Biochemist: This site poses a double chemical problem: a strand edge needs backbone hydrogen bonds, while the largely nonpolar helices beside it need cover from water. The target is an SDR family NAD(P)-dependent oxidoreductase from Stomatobaculum longum.

Target sequence: MTKMPNMNADTSVSRCPAALLTGASRGIGRAIALQLAKSGYDLFLLARKEQEKLEDCAALCRATGVRVVTRLTDISDSAACAEAFSNFDRHFSALNLLVANAGISHLGLLQDMTPEDWDHMIRTDLSSCFYLSRLAIPRMLRVG

Starting minibinder: SFPLIFDRELVKELNGMSNDELIEEIKKNIKKAIEKAGESEEEAIKYVQKALVIGIFYILRNQ

A model of the two together, with the target as the first chain:
Amino acid sequence: MTKMPNMNADTSVSRCPAALLTGASRGIGRAIALQLAKSGYDLFLLARKEQEKLEDCAALCRATGVRVVTRLTDISDSAACAEAFSNFDRHFSALNLLVANAGISHLGLLQDMTPEDWDHMIRTDLSSCFYLSRLAIPRMLRVG
Amino acid sequence: SFPLIFDRELVKELNGMSNDELIEEIKKNIKKAIEKAGESEEEAIKYVQKALVIGIFYILRNQ
């Protein structure tokens, strides 16, 4: 007996909140994706590589009953981020949550940060957060 | 590492603030992070993350 109700197969207009999550294939990003799915968020999951791990995470999230879209995206590439958000727009009307899992490892221990650590974080780890947030913010402010 | 979280309700609130108000919110969250550092590392980190999110919003608006 299939337990799934007959949902509209074209769910391009989702009524659940939508979250976009980077680094979703493993580690803390994967754990966050699963928790958001359990909380009822439809998900747009990005990973740079690791197609199989990303799809494994997506399958676990889908098992909770939410919609999951995946995309391999190099978030250090601003054009790739823009393309990912164009793809997002085809599936979701607005964005409720961005989780930018960019490897910011020193924020909780600011007194331990060297100037080199800060420079590295700014140039390499935080650039993707800017690319993503400038694309995400208009979609969070959009009436939709 | 600790992800940055941009929440739609927070972003709407920030969008309604002046630049001076954004700076004050950053200061408030940093102050709270310092206060919580001796009590709960988890709570202190949440305030640091919020201050950083507000800072990014401020930078993006003032490009």

How do they meet?

Structural biologist: The structures and binding effects are all model predictions, so experiments might show something different. Binder Leu4 and Phe6 pair, backbone to backbone, with target Ala100 and Leu98, while binder Val11, Phe57 and Leu60 rest on the neighbouring target helix.

Biochemist: What do Ser1Asn and Arg8Asp do to the binder?

Structural biologist: Ser1 grazes target Ile28, Asn101 and Ser105. Arg8 pairs with target Asn96 through its backbone and hydrogen-bonds to the backbone of target Met140 and Arg142. The mutant ties with the starting design, which remains the running best. Asp8 keeps the pairing and trades the other bonds for one to Asn96, perhaps an even exchange.

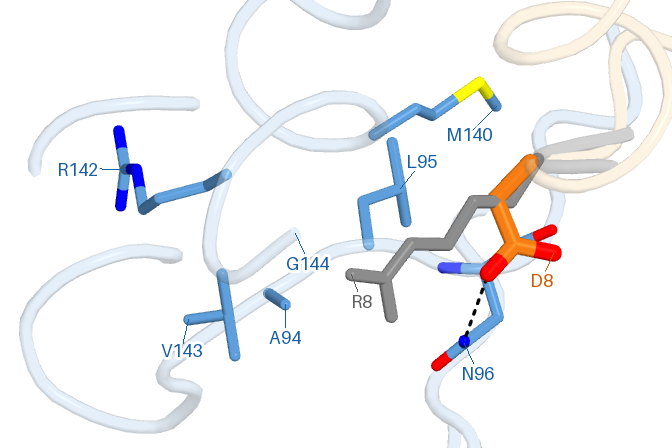
Arg8Asp near target Asn96, Met140 and Arg142, with the old side chain gray, the new one orange and target residues blue. Only one of the repeated predictions is pictured each time, with dashes for its possible hydrogen bonds; the text goes by what most predictions agree on, which may be fewer bonds.

Biochemist: And Val48Leu?

Structural biologist: Val48, in the binder's third helix, has no stable target partner. Predicted binding is essentially unchanged. The longer leucine finds no partner either.

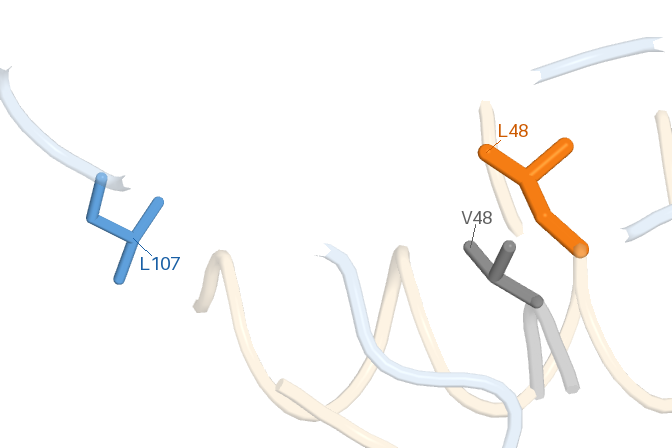
Val48Leu with target Leu107.

Biochemist: What about Arg8Ser alone?

Structural biologist: Arg8 opens the binder's first helix, against target Asn96 and Met140. The mutant is level by the score. Serine keeps the backbone pairing, loses the other hydrogen bonds and touches target Val143, suggesting that arginine's reach is dispensable.

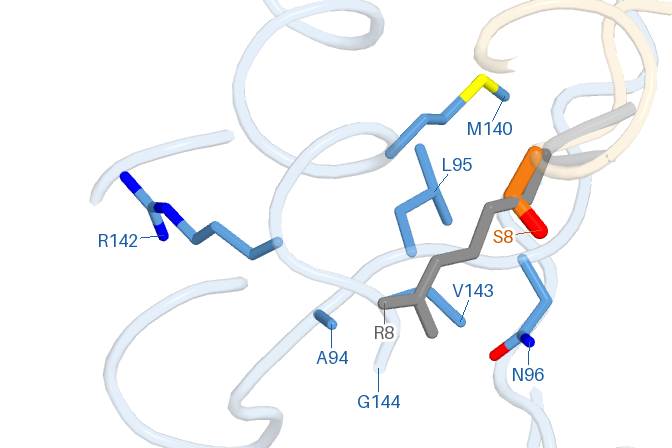
Arg8Ser beside target Asn96, Met140 and Val143.

Biochemist: Leu4Lys with Asp7Glu?

Structural biologist: On the binder's strand, Leu4 contacts target Cys129, while Asp7 skims target Asn96, Leu97 and Met140. The prediction hardly moves. Lys4 retains the backbone bond and the Cys129 contact, plausibly using its hydrocarbon stem, and Glu7 rests on Leu97.

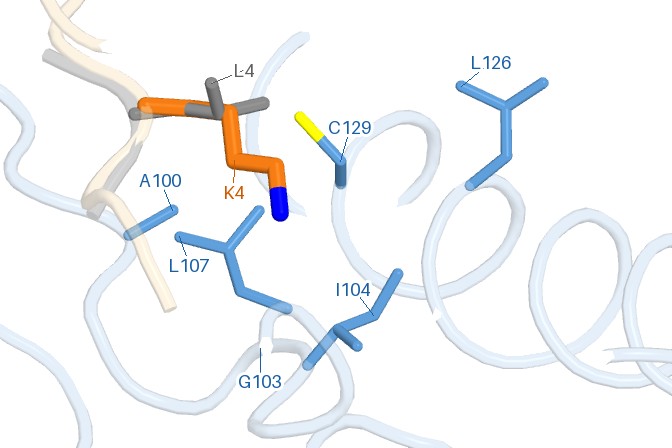
Leu4Lys near target Ala100 and Cys129.

Biochemist: How do Gln49Glu and Val53Thr fare?

Structural biologist: Neither original residue, both in the third helix, steadily contacts the target. The pair is predicted to diminish binding. The mutant cannot be placed reliably, so contacts offer no explanation.

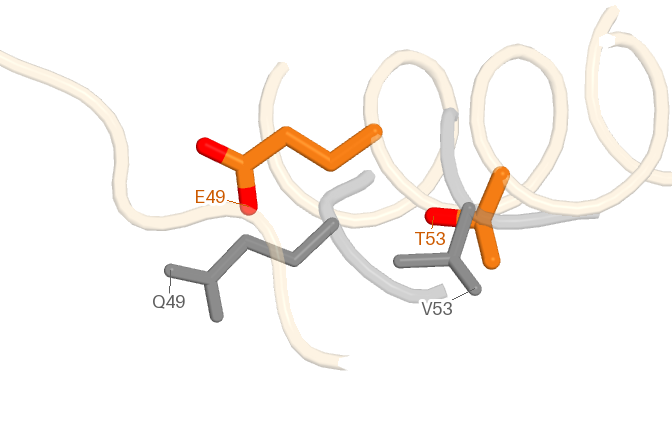
Gln49Glu and Val53Thr, with no target residue near enough to draw.

Biochemist: Pro3Ala with Phe6Thr?

Structural biologist: Pro3, in a loop, touches target Ile32, Val99 and Asn101; Phe6 lies against target Leu98, Ser133 and Met140. This mutant is inferior by the score. Its binding mode is uncertain. Losing proline's rigidity or phenylalanine's broad nonpolar surface could be responsible.

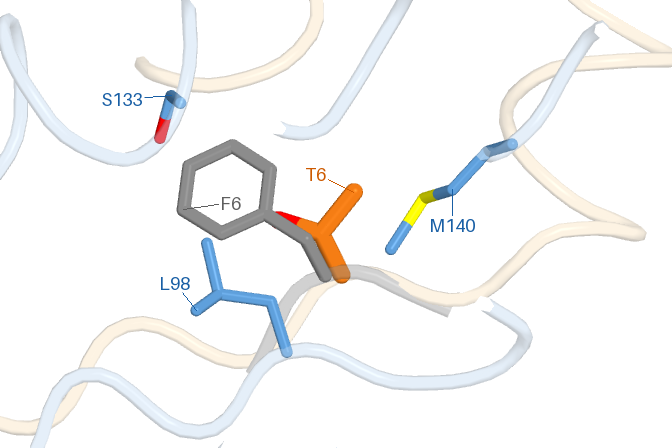
Phe6Thr among target Leu98, Ser133 and Met140.

Biochemist: What about Val11Ile and Asn15Lys in the first helix?

Structural biologist: Val11 meets target Ile137, Met140 and Leu141, and Asn15 shares Leu141. The mutant matches the running best by the score. Both replacements keep those partners, so there seems to be room for modest growth.

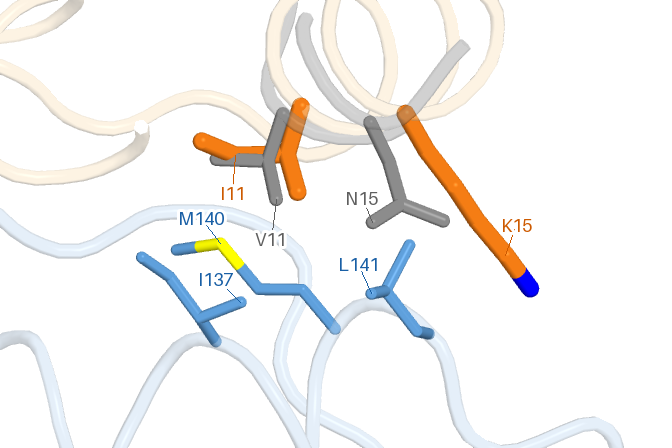
Val11Ile and Asn15Lys facing target Ile137, Met140 and Leu141.

Biochemist: Ile56Glu with Ile59Val?

Structural biologist: From the third helix, Ile56 brushes target Ser133 and Ile59 brushes target Phe130. These replacements are predicted to diminish binding. No dependable pose emerges. A carboxylate near nonpolar surface may be costly, though the smaller valine could also matter.

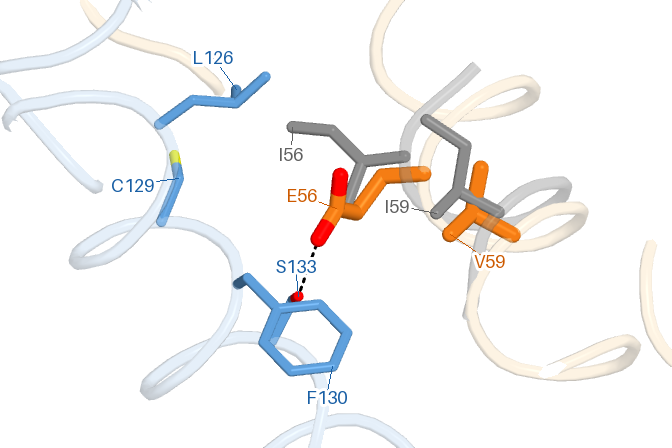
Ile56Glu and Ile59Val near target Phe130 and Ser133.

Biochemist: And Ile56Phe with Ile59Phe?

Structural biologist: The isoleucines start with those same glancing contacts. Predicted binding stays about the same. Phe56 reaches target Leu126, Cys129 and Phe130, and Phe59 also meets Phe130, so added contact alone is apparently not enough.

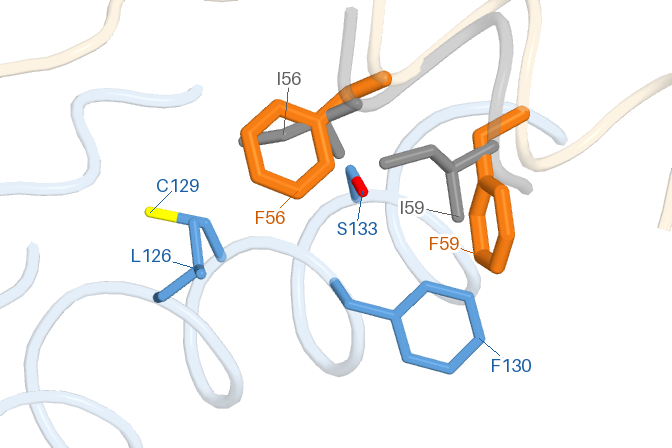
Ile56Phe and Ile59Phe beside target Leu126, Cys129 and Phe130.

Biochemist: Arg8Leu with Asn15Phe?

Structural biologist: Arg8 bonds to the target's backbone, and Asn15 touches target Leu141. By the score, the mutant is inferior. It has no trustworthy placement. These nonpolar shapes may fit poorly, but neither can be blamed individually.

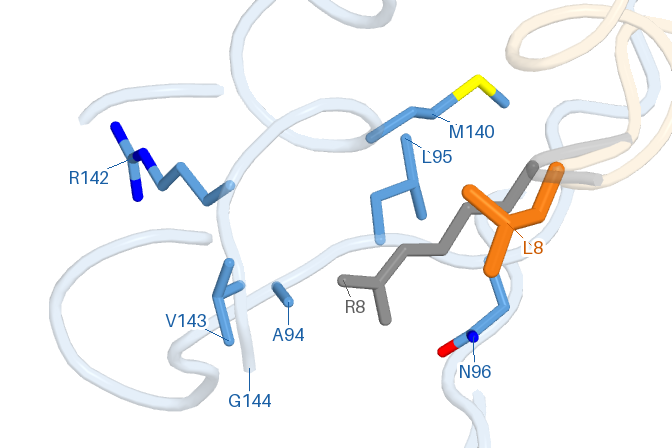
Arg8Leu near target Asn96, Met140 and Arg142.

Biochemist: What does Ser1Gly do?

Structural biologist: Ser1 only lightly touches target Ile28, Asn101 and Ser105. The score shows no real difference. Glycine makes no lasting contact, but there is probably little to lose.

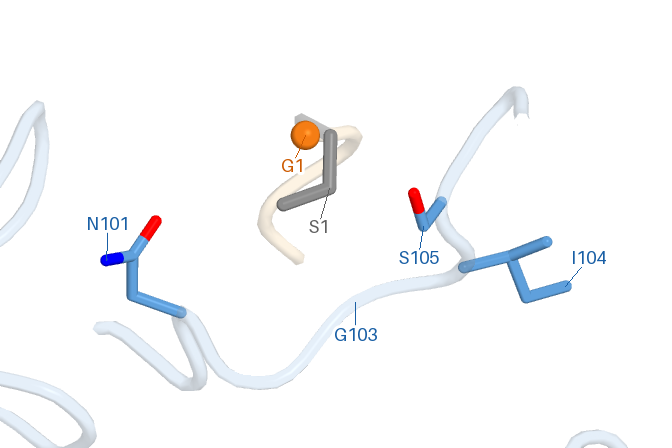
Ser1Gly near target Asn101 and Ser105.

Biochemist: And Val11Trp?

Structural biologist: Val11 sits against target Ile137, Met140 and Leu141. This replacement is predicted to diminish binding greatly. No credible pose remains. Since isoleucine is tolerated, the likely problem is size: an indole ring may not fit between the helices.

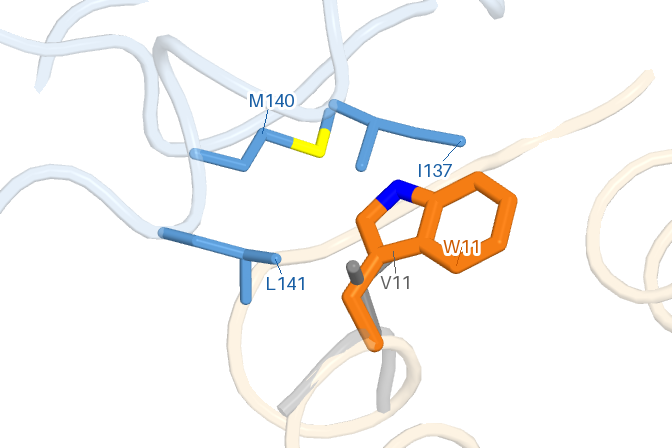
Val11Trp with target Ile137, Met140 and Leu141.

Biochemist: What about Arg8Ser together with Glu41Val?

Structural biologist: Arg8 lies against target Asn96 and Met140; Glu41, in the third helix, has no steady partner. The mutant is superior by the score and becomes the running best, carrying both replacements forward. Ser8 adds target Val143, and Val41 meets target Leu110. The pose shifts, settling binder Ile56 onto target Ser133 and Arg134, while binder Leu60 leaves target Phe130 and Ser133. Arg8Ser alone is neutral, which points to Glu41Val, at least alongside serine. Removing the carboxylate may matter more than valine's own contact.

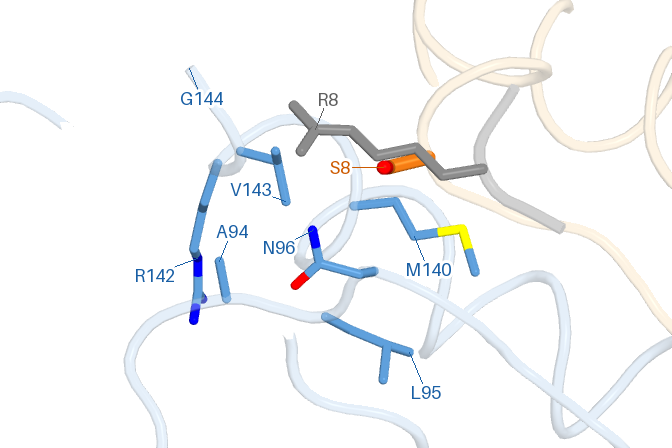
Arg8Ser with target Asn96, Met140 and Val143.

Biochemist: From there, Val41Lys with Ile56Leu?

Structural biologist: Val41 touches target Leu110, and Ile56 now lies against target Phe130, Ser133, Arg134 and Ile137. The pair is predicted to diminish binding. The binder moves, and neither new residue holds a contact. Binder Lys12 reaches target Val143, apparently without making up for the lost packing.

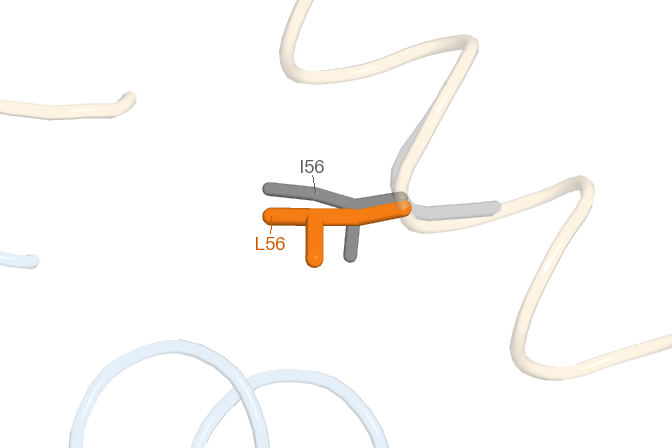
Ile56Leu, with the old binder overlaid on the new pose and no target residue within drawing range.

Biochemist: Ser8Lys with Ile56Leu?

Structural biologist: Ser8 contacts target Asn96, Met140 and Val143, and Ile56 occupies that same helical patch. The mutant is inferior by the score. In a shifted pose, Lys8 loses Val143 and Leu56 merely grazes the target. Leucine's different branching may suit the patch poorly, though lysine could contribute.

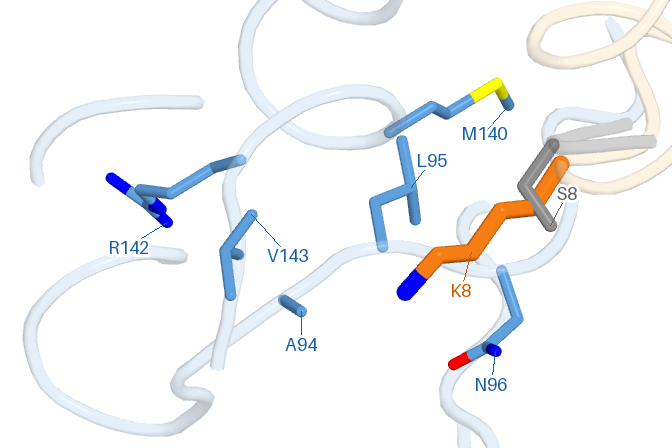
Ser8Lys near target Asn96, Met140 and Val143.

Biochemist: Val41Gln with Ile56Phe?

Structural biologist: Val41 rests on target Leu110, and Ile56 on the patch around target Ser133. These replacements are predicted to diminish binding. The pose changes, Gln41 has no stable partner, and Phe56 lies on target Leu126, Cys129 and Phe130. The ring, tolerated earlier, may conflict with the newer arrangement, but its effect is not isolated.

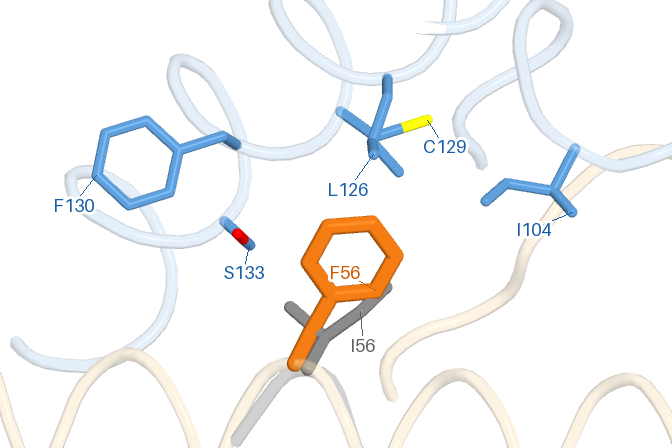
Ile56Phe near target Leu126, Cys129 and Phe130, with the old binder overlaid on the new pose.

Biochemist: And Val41Lys by itself?

Structural biologist: Again, valine starts on target Leu110. The mutant is comparable by the score, and the running best keeps Val41. Lysine loses that contact, so it seems inessential. This also implicates Ile56Leu in the earlier mutant combining the two.

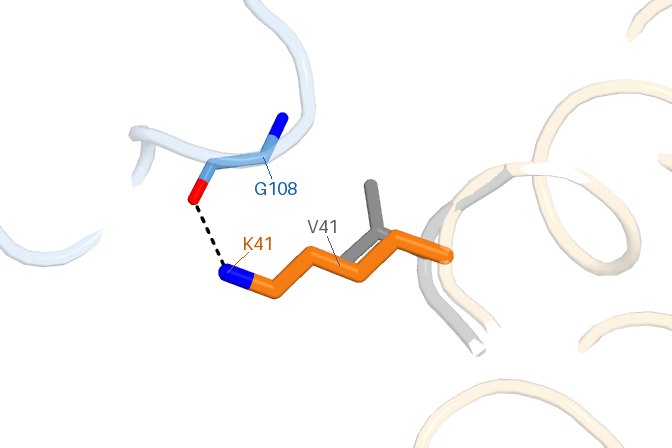
Val41Lys near target Gly108, with the old binder overlaid on the new pose.

Biochemist: What does Ala44Phe do?

Structural biologist: Ala44, in the third helix, makes no steady target contact. The replacement is predicted to boost binding and joins the running best. Phe44 lies against target Leu110 and Trp118, while binder Val41 gains a backbone hydrogen bond with target Gly108 and contact with target Met113. The ring probably covers nonpolar surface that a methyl group cannot reach.

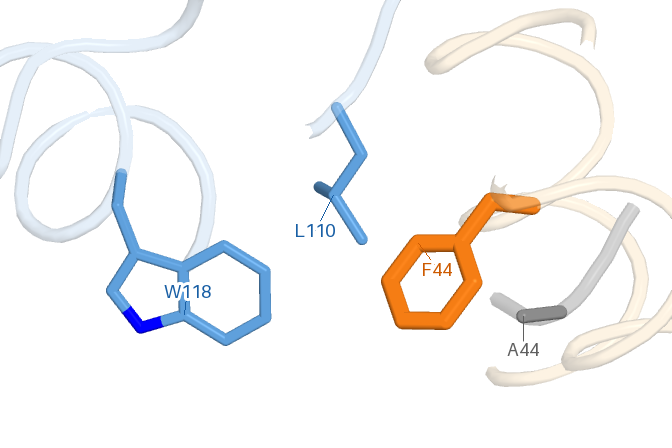
Ala44Phe beside target Leu110 and Trp118.

Biochemist: And Gln49Lys?

Structural biologist: Gln49 now hydrogen-bonds to the backbone of target Asp125 and touches target Cys129. Predicted binding is about equal, so glutamine stays. Lysine loses the bond but contacts both residues; its positive charge near the aspartate may compensate.

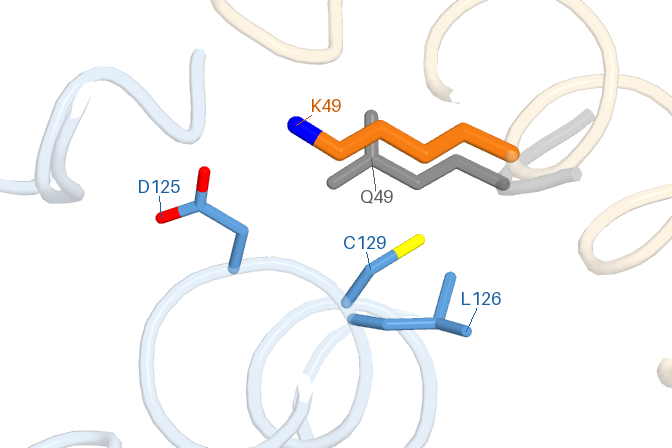
Gln49Lys near target Asp125, Leu126 and Cys129.

Biochemist: Which design is best overall?

Structural biologist: The one carrying Arg8Ser, Glu41Val and Ala44Phe. It is far superior to the start by the score, with moderate confidence in its predicted interface.

Final sequence: SFPLIFDSELVKELNGMSNDELIEEIKKNIKKAIEKAGESVEEFIKYVQKALVIGIFYILRNQ

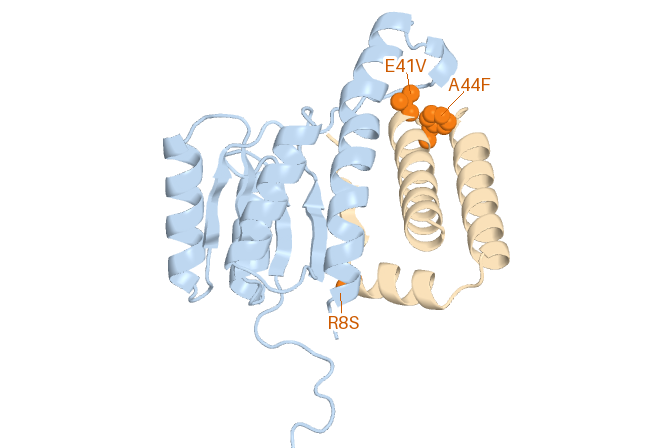
The final complex, with the target pale blue, the binder pale orange and side chains that differ from the start as orange spheres.

Biochemist: So what does this target want from a binder?

Structural biologist: The predictions favor backbone pairing from binder positions 4, 6 and 8 to target Ala100, Leu98 and Asn96. Position 4 accepts leucine or lysine, and position 8 arginine, aspartate or serine. Beside that seam, they favor keeping binder Phe6 and a compact branched residue, valine or isoleucine, at 11.

Along the third helix, they favor phenylalanine at 44 against target Leu110 and Trp118, valine or lysine over glutamate at 41, and isoleucine at 56 against target Phe130, Ser133, Arg134 and Ile137.

They argue against tryptophan at 11 and leucine at 56. Threonine at 6 and glutamate at 49 or 56 also warrant caution, although each appears only alongside another replacement.